Interviewer: The target is a Roadblock/LAMTOR2 domain-containing protein from Lucilia: MPNQKKNQNKRTRAYVDEVFRQIEQKPDVTDIMILNNKGNPVKTTMENSLAIQYAGLYEILRDKVCMGLQKMDARNELIMLRLRTTKNETLIVPDGKITIVVTQNAKDGFQSA

The starting antibody Fv, numbered sequentially along each chain, is: VH: QVQLQQSDAELVKPGASVKISCKASGYSGPFIYFHWVKQKPEQGLEWIGYIDPDDGYTKYNEKFKGKATLTADKSSSTAYMQLNSLTSEDSAVYFCKMSFKTYWGQGTTLTVSS VL: DIVMTQSQKFMSTSLGNRVSVTCKASQNIGFYLAWFQQKPGQSPKTLIYSENSRRSGVPDRFTGSGSGTDFTLTINNVQSEDLAEYFCQQEYSDSQTFGGGTKLEIK

The predicted pose of the binder on its target:
């Protein structure tokens, strides 16, 4: 389960746990998914079968947006992707070796961590 | 403050059917299943099945196929479980639970007695 | 089915002590492990989900840990209201399964 190759894996696990804890306390959050650098869920509120399916979709979306930005300006880098739909809002935030995905109700006062 | 409110206790006769409801409030996201669980004294907890309220997809524990039928009303955020051909072995407390953060309903006690 | 085993059916301890309730899964379930507390005549109350995430309102003296197959609920500074039965549950499979429970008695 945990990757035991370096101290960074232990720091990443602790960071994932802390980020998850902070986000889960917010009142409008409906789902949390944290992906590793290979696009696999390392912690989530979703059912396992859905988590696997959506992790793949989020990875593709992130990669396509990154590719588009690179083609528009090779010096640009994706910091955050905010998707607002008729049903909800999804934030996709690359954060070093992980990607944080938060789904929430679309209300005033949303704040990123 | 996610809450799952189940319908009231039922006292029914053998051979009857009953429909138990579970209404969700405080959560409206698209990524949940409603699971149903049976608990008898001294026999532990048994998973019955789940329903995806978005499209009505269900999955059942093989033990409960033919006994339980799961439905949902997306517009009212309510899941239902119908139990058919009741016998004394169906007397139990039935819980709904939501997959998001593992919330439990308060339980519905079913007593099947002549 | 994924078998969830709680080898200790009954445990007894004193106020203020630290107690550990264990749960073993028959296969690796990742982080898909929940702990819930149940008192007689009451509904289950989730303490921990996703292996180590404490539900809002659950005292921080309850902690969860695990390694994919071996999981522990630790109760520090046991209080009188902790008299209950504790269950583990896997949520890795669509076909959810439950541990047999561990009854905690407080002397």
């Amino acid at each position: 389960m945990p990757n035991q190759k370096k101290n960074q894996n232990k720091r990443t696990r602790a960071y994932v746990d802390e980020v998850f804890r902070q986000i889960e306390q917010k009142p409008d959050v409906t789902d949390i998914m944290i992906l590793n650098n290979k696009g696999n869920p390392v912690k989530t509120t979703m059912e396992n079968s859905l988590a696997i399916q959506y992790a793949g979709l989020y990875e593709i979306l992130r990669d396509k947006v990154c590719m588009g930005l690179q083609k528009m300006d090779a010096r640009n880098e994706l910091i955050m992707l905010r998707l607002r739909t008729t049903k909800n809002e999804t934030l996709i935030v690359p954060d070093g070796k992980i990607t944080i995905v938060v789904t929430q109700n679309a209300k005033d006062g949303f704040q990123s961590a | 403050q996610v809450q799952l409110q189940q319908s009231d206790a039922e006292l029914v006769k053998p051979g009857a059917s009953v429909k138990i409801s579970c209404k969700a409030s405080g959560y409206s996201g698209p990524f949940i299943y409603f699971h149903w669980v049976k608990q008898k004294p001294e026999q532990g907890l048994e998973w019955i099945g789940y329903i995806d309220p978005d499209d009505g997809y269900t999955k059942y524990n093989e033990k409960f196929k033919g006994k339980a039928t799961l439905t949902a009303d997306k517009s009212s955020s309510t899941a239902y479980m119908q139990l058919n051909s009741l016998t004394s072995e169906d007397s139990a407390v039935y819980f709904c639970k939501m997959s998001f953060k593992t919330y439990w309903g308060q339980g519905t006690t079913l007593t099947v007695s002549s | 089915d994924i078998v969830m085993t709680q080898s200790q059916k009954f445990m007894s301890t004193s106020l203020g002590n630290r107690v550990s309730v264990t749960c073993k899964a028959s296969q690796n379930i990742g982080f898909y492990l929940a702990w819930f507390q149940q008192k007689p005549g009451q509904s289950p109350k989730t303490l921990i989900y996703s292996e180590n995430s404490r539900r809002s309102g659950v005292p921080d003296r309850f902690t969860g840990s695990g390694s994919g197959t071996d999981f522990t609920l630790t109760i520090n500074n046991v209080q009188s209201e902790d008299l209950a039965e504790y269950f583990c549950q896997q949520e890795y499979s669509d076909s959810q399964t439950f541990g047999g429970g561990t009854k905690l008695e407080i002397k």

Designer: All structures and binding outcomes here are computed predictions, with no experiment behind them.

Interviewer: Does heavy P30L disrupt association with the target?

Designer: Yes, severely, in the prediction. Heavy Pro30 only grazes target Asn88, yet with leucine no reliable pose emerges. Proline's rigid ring may shape this loop. The starting design remains our template.

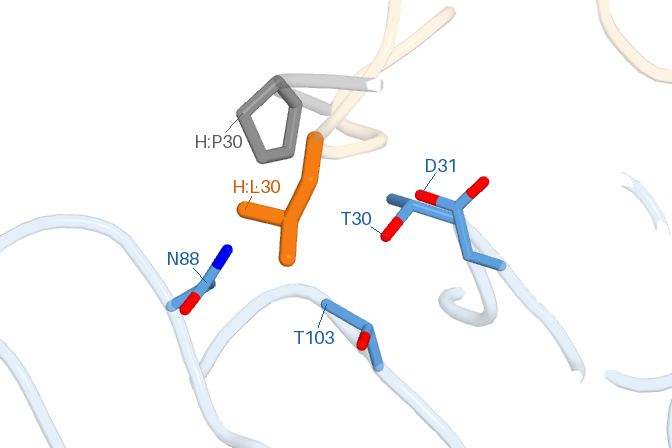
Heavy P30L overlaid on the template's pose near target Asp31 and Asn88, with the old side chain gray, the new orange and target residues blue. Throughout, dashed lines are the polar contacts of just the one model drawn; the discussion ignores those that don't recur across predictions.

Interviewer: Following heavy F100T, how does binding compare with the template's?

Designer: It is predicted to be better. Phenylalanine rests against target Thr30 and Thr45, whereas threonine hydrogen-bonds to target Asp31 and the Thr45 backbone. Some hydrogen bonds elsewhere disappear, but heavy Lys101 gains a backbone bond to target Thr45. A small hydroxyl side chain seems to suit this polar spot. This candidate becomes the template.

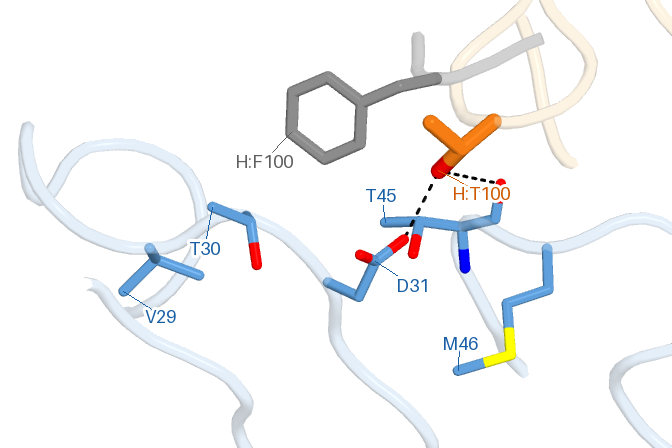
Heavy F100T beside target Thr30, Asp31 and Thr45.

Interviewer: Does the candidate with light R54N and Q96N retain less affinity?

Designer: Yes, far less is predicted. Light position 54 skims target Glu24 either way, while light Asn96 turns a marginal contact with target Glu47 into a hydrogen bond. These contacts don't explain the drop.

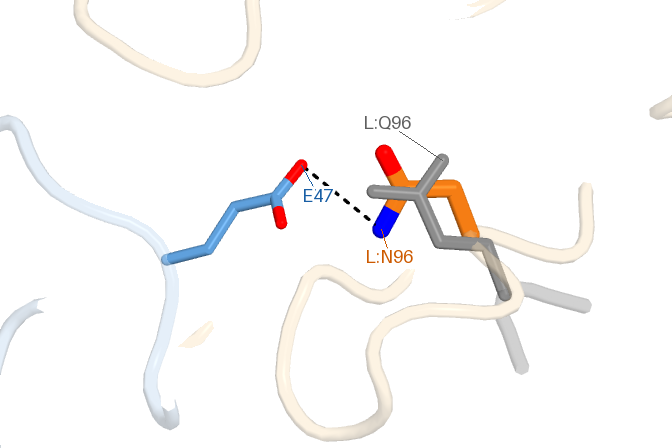
Light Q96N beside target Glu47.

Interviewer: Do heavy S28I and light Y92S disrupt association?

Designer: Yes, modelled association suffers greatly, with no dependable pose. In the template, heavy Ser28 hydrogen-bonds to target Asn105, and light Tyr92 lies against target Asn48 and bonds to it through its own backbone. Losing either the serine hydroxyl or the ring could be responsible.

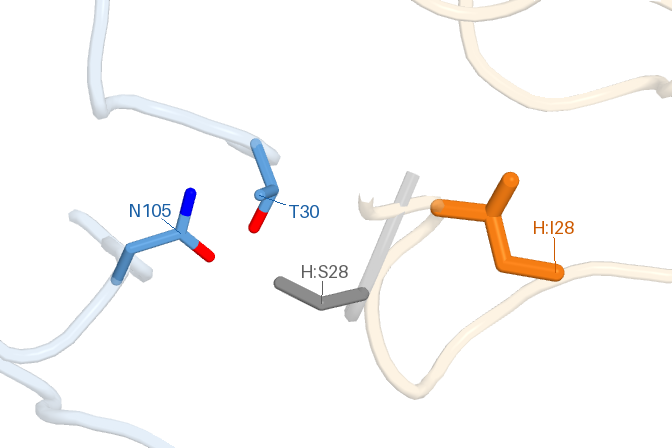
Heavy S28I overlaid on the template's pose near target Thr30 and Asn105.

Interviewer: How does binding compare after heavy K101R?

Designer: It is predicted to be comparable. Arginine keeps lysine's packing and backbone bond with target Thr45, and adds a hydrogen bond to the target's Val29 backbone without evident benefit. The template keeps lysine.

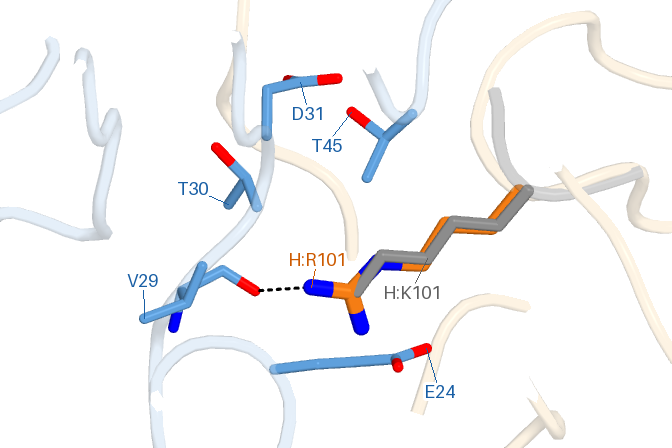
Heavy K101R near target Glu24, Val29 and Thr45.

Interviewer: Is less affinity retained with light Y32W and Y92H?

Designer: Yes, much less, as computed. Tryptophan still covers target Thr44, Glu47 and Asn48, but trades a hydrogen bond with Asn48 for one with the target's Met46 backbone. Histidine keeps the backbone bond to target Asn48 and loses the packing. A looser hold on that asparagine may matter, though neither change is isolated.

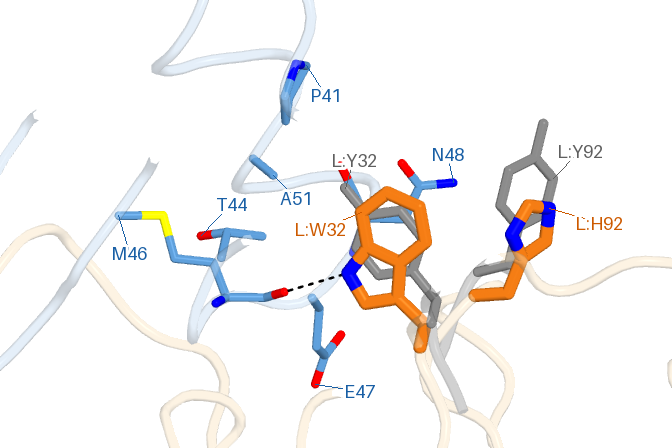
Light Y32W and Y92H around target Thr44, Met46, Glu47 and Asn48.

Interviewer: Do heavy S28N and Y33E, with light E91D, disrupt association?

Designer: Yes, the predicted loss is large, and the pose is uncertain. The template's heavy Ser28 bonds to target Asn105, heavy Tyr33 leans on target Glu47 and Leu50, and light Glu91 meets target Glu47 and Asn48. Replacing a ring with an acid beside that target glutamate could cause repulsion, but the other changes may contribute.

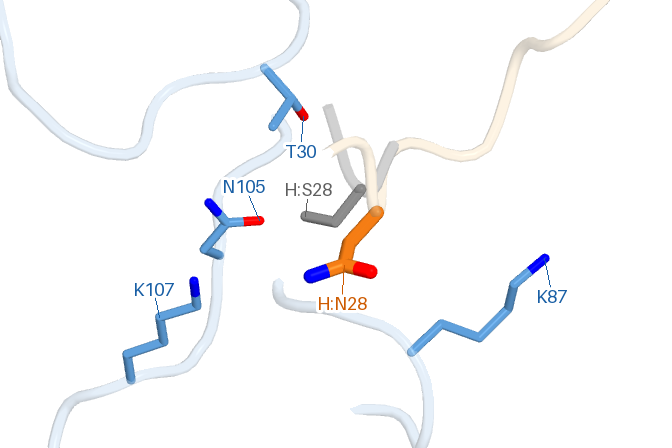
Heavy S28N near target Thr30, Lys87 and Asn105.

Interviewer: How does light Y92D alone compare with the template?

Designer: It is expected to bind far worse, and no trustworthy pose is found. Tyrosine's hydrogen bond to target Asn48 uses its backbone, which aspartate also offers, so the side chain's packing probably matters. That fits the serine and histidine candidates too.

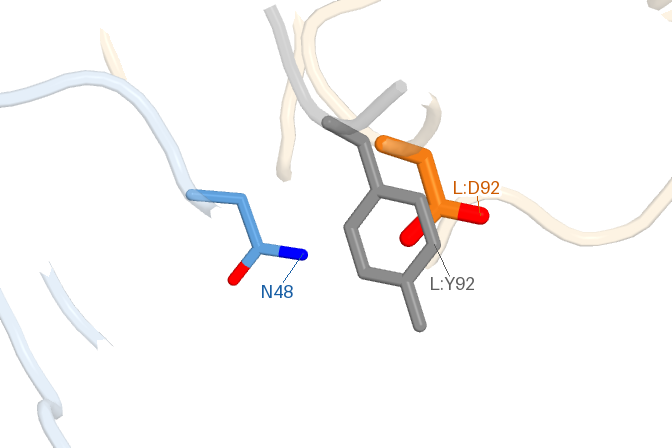
Light Y92D overlaid on the template's pose beside target Asn48.

Interviewer: Does the candidate with light S53A and E91S retain less affinity?

Designer: No, it is predicted to hold more. Light Ala53 stays against target Phe20 but gives up serine's hydrogen bond to target Lys43. Light Ser91 preserves the packing on target Glu47 and the backbone bond to target Asn48, while removing a negative charge, which may ease repulsion. Heavy Pro30 also settles against target Asp31 and Tyr54. The credit can't be divided, and both changes enter the template.

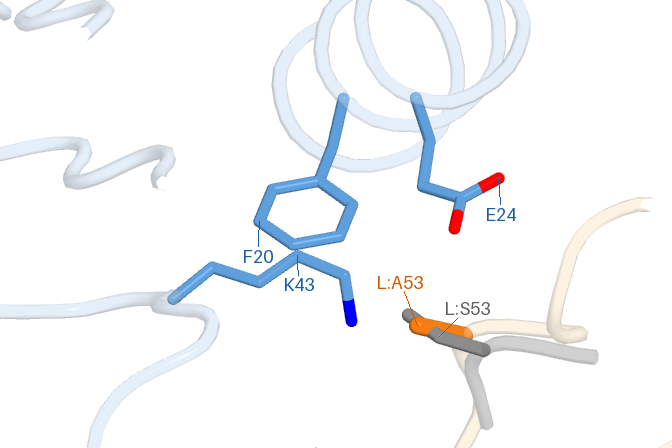
Light S53A near target Phe20, Glu24 and Lys43.

Interviewer: Does heavy Y27L, with light R54L and S91R, disrupt association?

Designer: Yes, modelled association weakens. Heavy Leu27 loses tyrosine's packing on target Thr30 and Asp31 and its hydrogen bond to the latter. Light position 54 stays peripheral, while light Arg91 adds a bond to the target's Thr45 backbone. The missing tyrosine plausibly outweighs that gain, though arginine's bulk could also hurt.

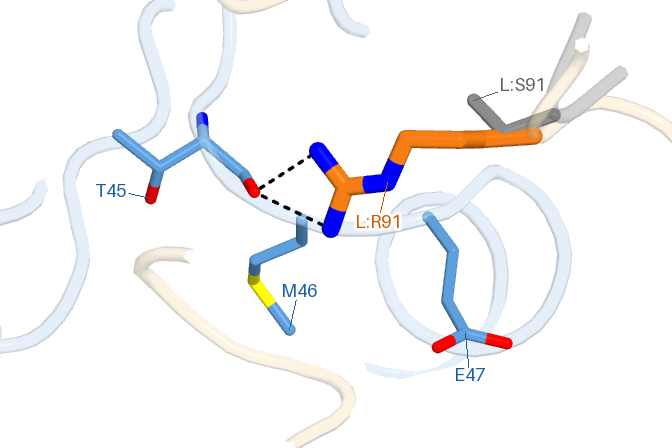
Light S91R beside target Thr45, Met46 and Glu47.

Interviewer: Following heavy F31E, F34I and K101R, how does binding compare?

Designer: The prediction is better, and this becomes the template. Heavy Glu31 keeps phenylalanine's contacts with target Tyr54 and also reaches target Leu50. Heavy position 34 has no lasting target contact either way. Heavy Arg101 adds packing on target Glu24 to the salt bridge that lysine makes by this stage. Since K101R alone is neutral on an earlier template, it can't simply take the credit.

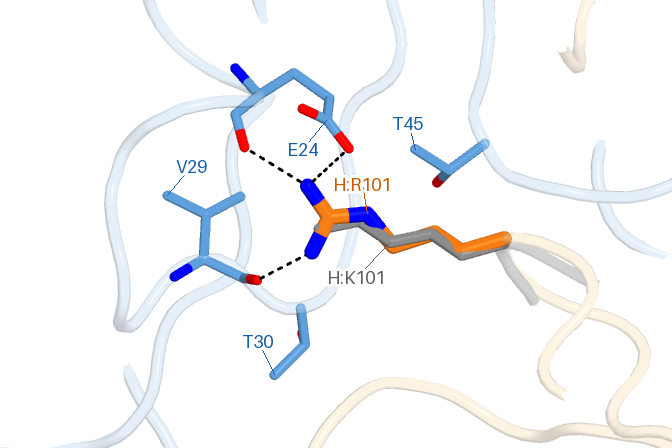
Heavy K101R among target Glu24, Val29, Thr30 and Thr45.

Interviewer: Do heavy S28T and light R55L leave less affinity?

Designer: No, predicted affinity is about the same. Threonine preserves serine's hydroxyl and its bonds to target Asn88 and Asn105. Light position 55 only brushes target Glu24, before and after. Neither change is carried forward.

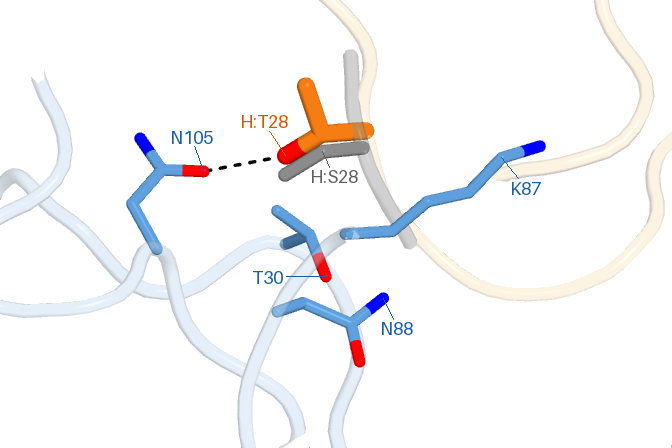
Heavy S28T near target Asn88 and Asn105.

Interviewer: Does light D94S disrupt association?

Designer: No, computed association is essentially unaffected. Aspartate hydrogen-bonds to target Ser49, while the new serine finds no steady partner, so that bond appears dispensable. The template stands.

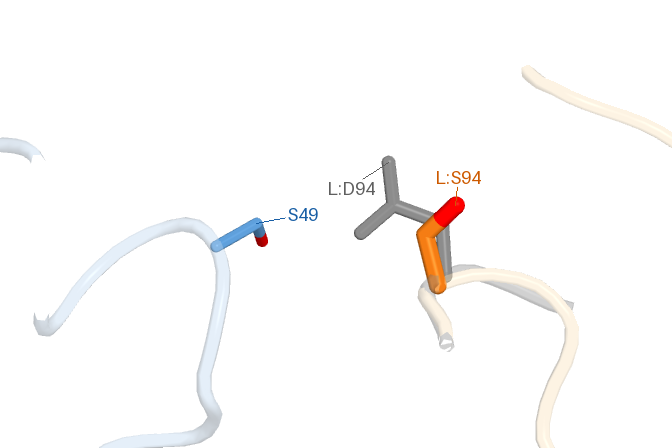
Light D94S beside target Ser49.

Interviewer: How does binding compare following light G30E?

Designer: It is modelled as comparable. Neither glycine nor glutamate makes a persistent target contact, which probably explains the tolerance. Glycine stays.

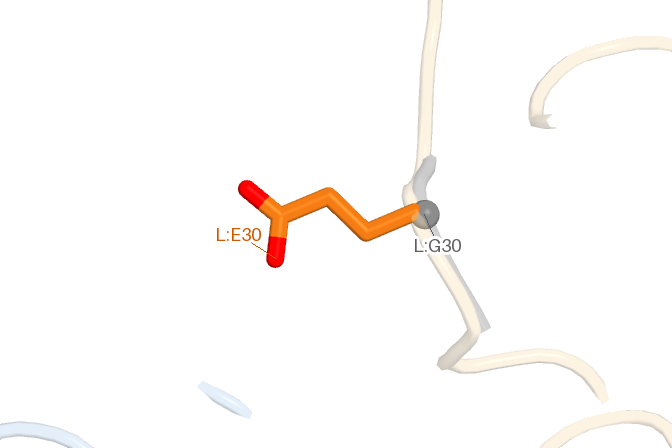
Light G30E, with no target residue close enough to draw.

Interviewer: Does the heavy Y33T candidate retain less affinity?

Designer: Yes, less is predicted. Tyrosine spans target Glu47 and Leu50, whereas threonine scarcely reaches the glutamate and seems too short to cover this surface. Heavy Thr100 also loses its bond to the target's Thr45 backbone.

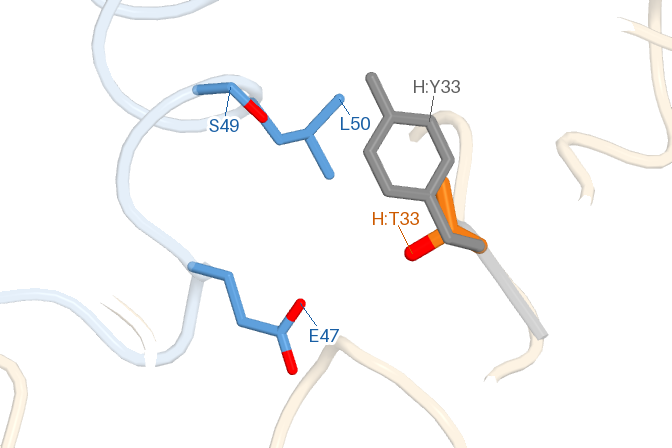
Heavy Y33T near target Glu47, Ser49 and Leu50.

Interviewer: Do heavy Y33V and D55N, with light S91D, disrupt association?

Designer: Yes, it is predicted to weaken. Valine makes only glancing contact with target Glu47 and Leu50, and the same heavy Thr100 bond disappears. Heavy position 55 has no stable contact either way. Light Asp91 keeps serine's contacts but puts a like charge beside target Glu47. Lost packing and repulsion may both contribute.

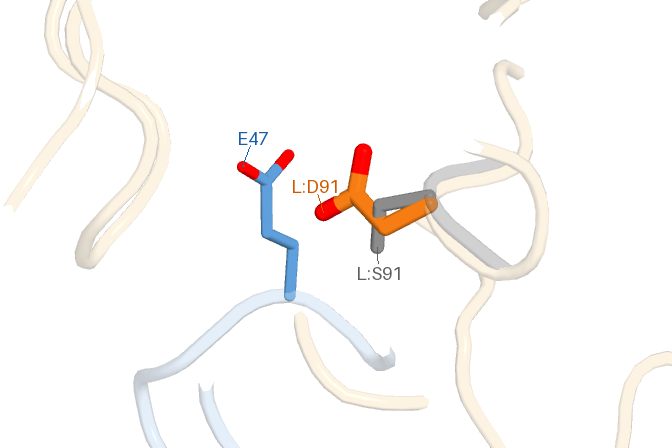
Light S91D beside target Glu47.

Interviewer: After heavy G29L and T100L, how does binding compare?

Designer: It is computed to be far worse. Heavy Leu100 touches target Asp31 and Met46 but cannot make threonine's side-chain hydrogen bonds. Heavy Leu29 loses glycine's backbone bond to target Lys87, and neighbouring heavy Tyr27 and Ser28 lose their hydrogen bonds too. The loop may need glycine's flexibility, though the two effects aren't separated.

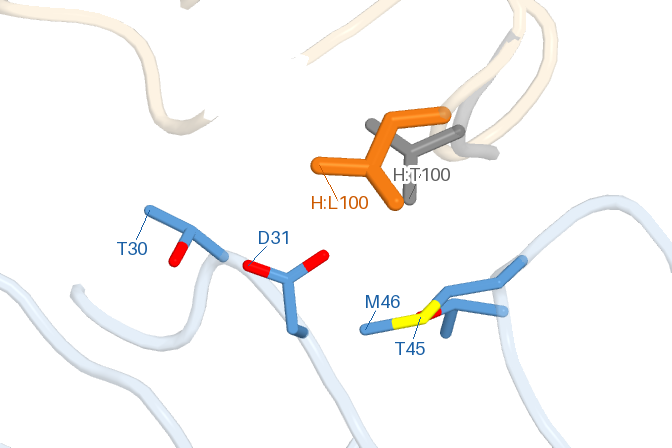
Heavy T100L near target Asp31, Thr45 and Met46.

Interviewer: Which candidate is best overall?

Designer: The one carrying heavy F31E, F34I, F100T and K101R with light S53A and E91S. It has a confidently modelled interface and is predicted to bind far better than the start: VH: QVQLQQSDAELVKPGASVKISCKASGYSGPEIYIHWVKQKPEQGLEWIGYIDPDDGYTKYNEKFKGKATLTADKSSSTAYMQLNSLTSEDSAVYFCKMSTRTYWGQGTTLTVSS VL: DIVMTQSQKFMSTSLGNRVSVTCKASQNIGFYLAWFQQKPGQSPKTLIYSENARRSGVPDRFTGSGSGTDFTLTINNVQSEDLAEYFCQQSYSDSQTFGGGTKLEIK

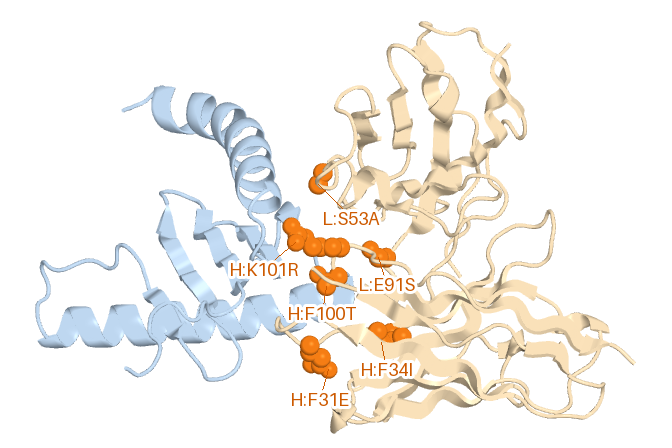
The whole final complex, with the target pale blue, the binder pale orange and side chains that differ from the start as orange spheres.

Interviewer: What does this target want from a binder?

Designer: The predictions favor tyrosines over the target's Glu47, Asn48 and Leu50, at heavy 33 and light 92, and a small hydrogen-bonding threonine at heavy 100, facing target Asp31 and Thr45. They also favor proline at heavy 30. Single changes support each of those.

Combined changes suggest, less firmly, keeping tyrosines at heavy 27 and light 32, a small hydroxyl side chain at heavy 28, glycine at heavy 29 and a small neutral residue at light 91. A long basic side chain at heavy 101 pairs with target Glu24, while light 30 and 94 tolerate the substitutions tried.

The predictions argue against shrinking the interface tyrosines, putting bulky aliphatic side chains at heavy 28 to 30, replacing heavy Thr100 with a large hydrophobic residue, or placing acids beside target Glu47.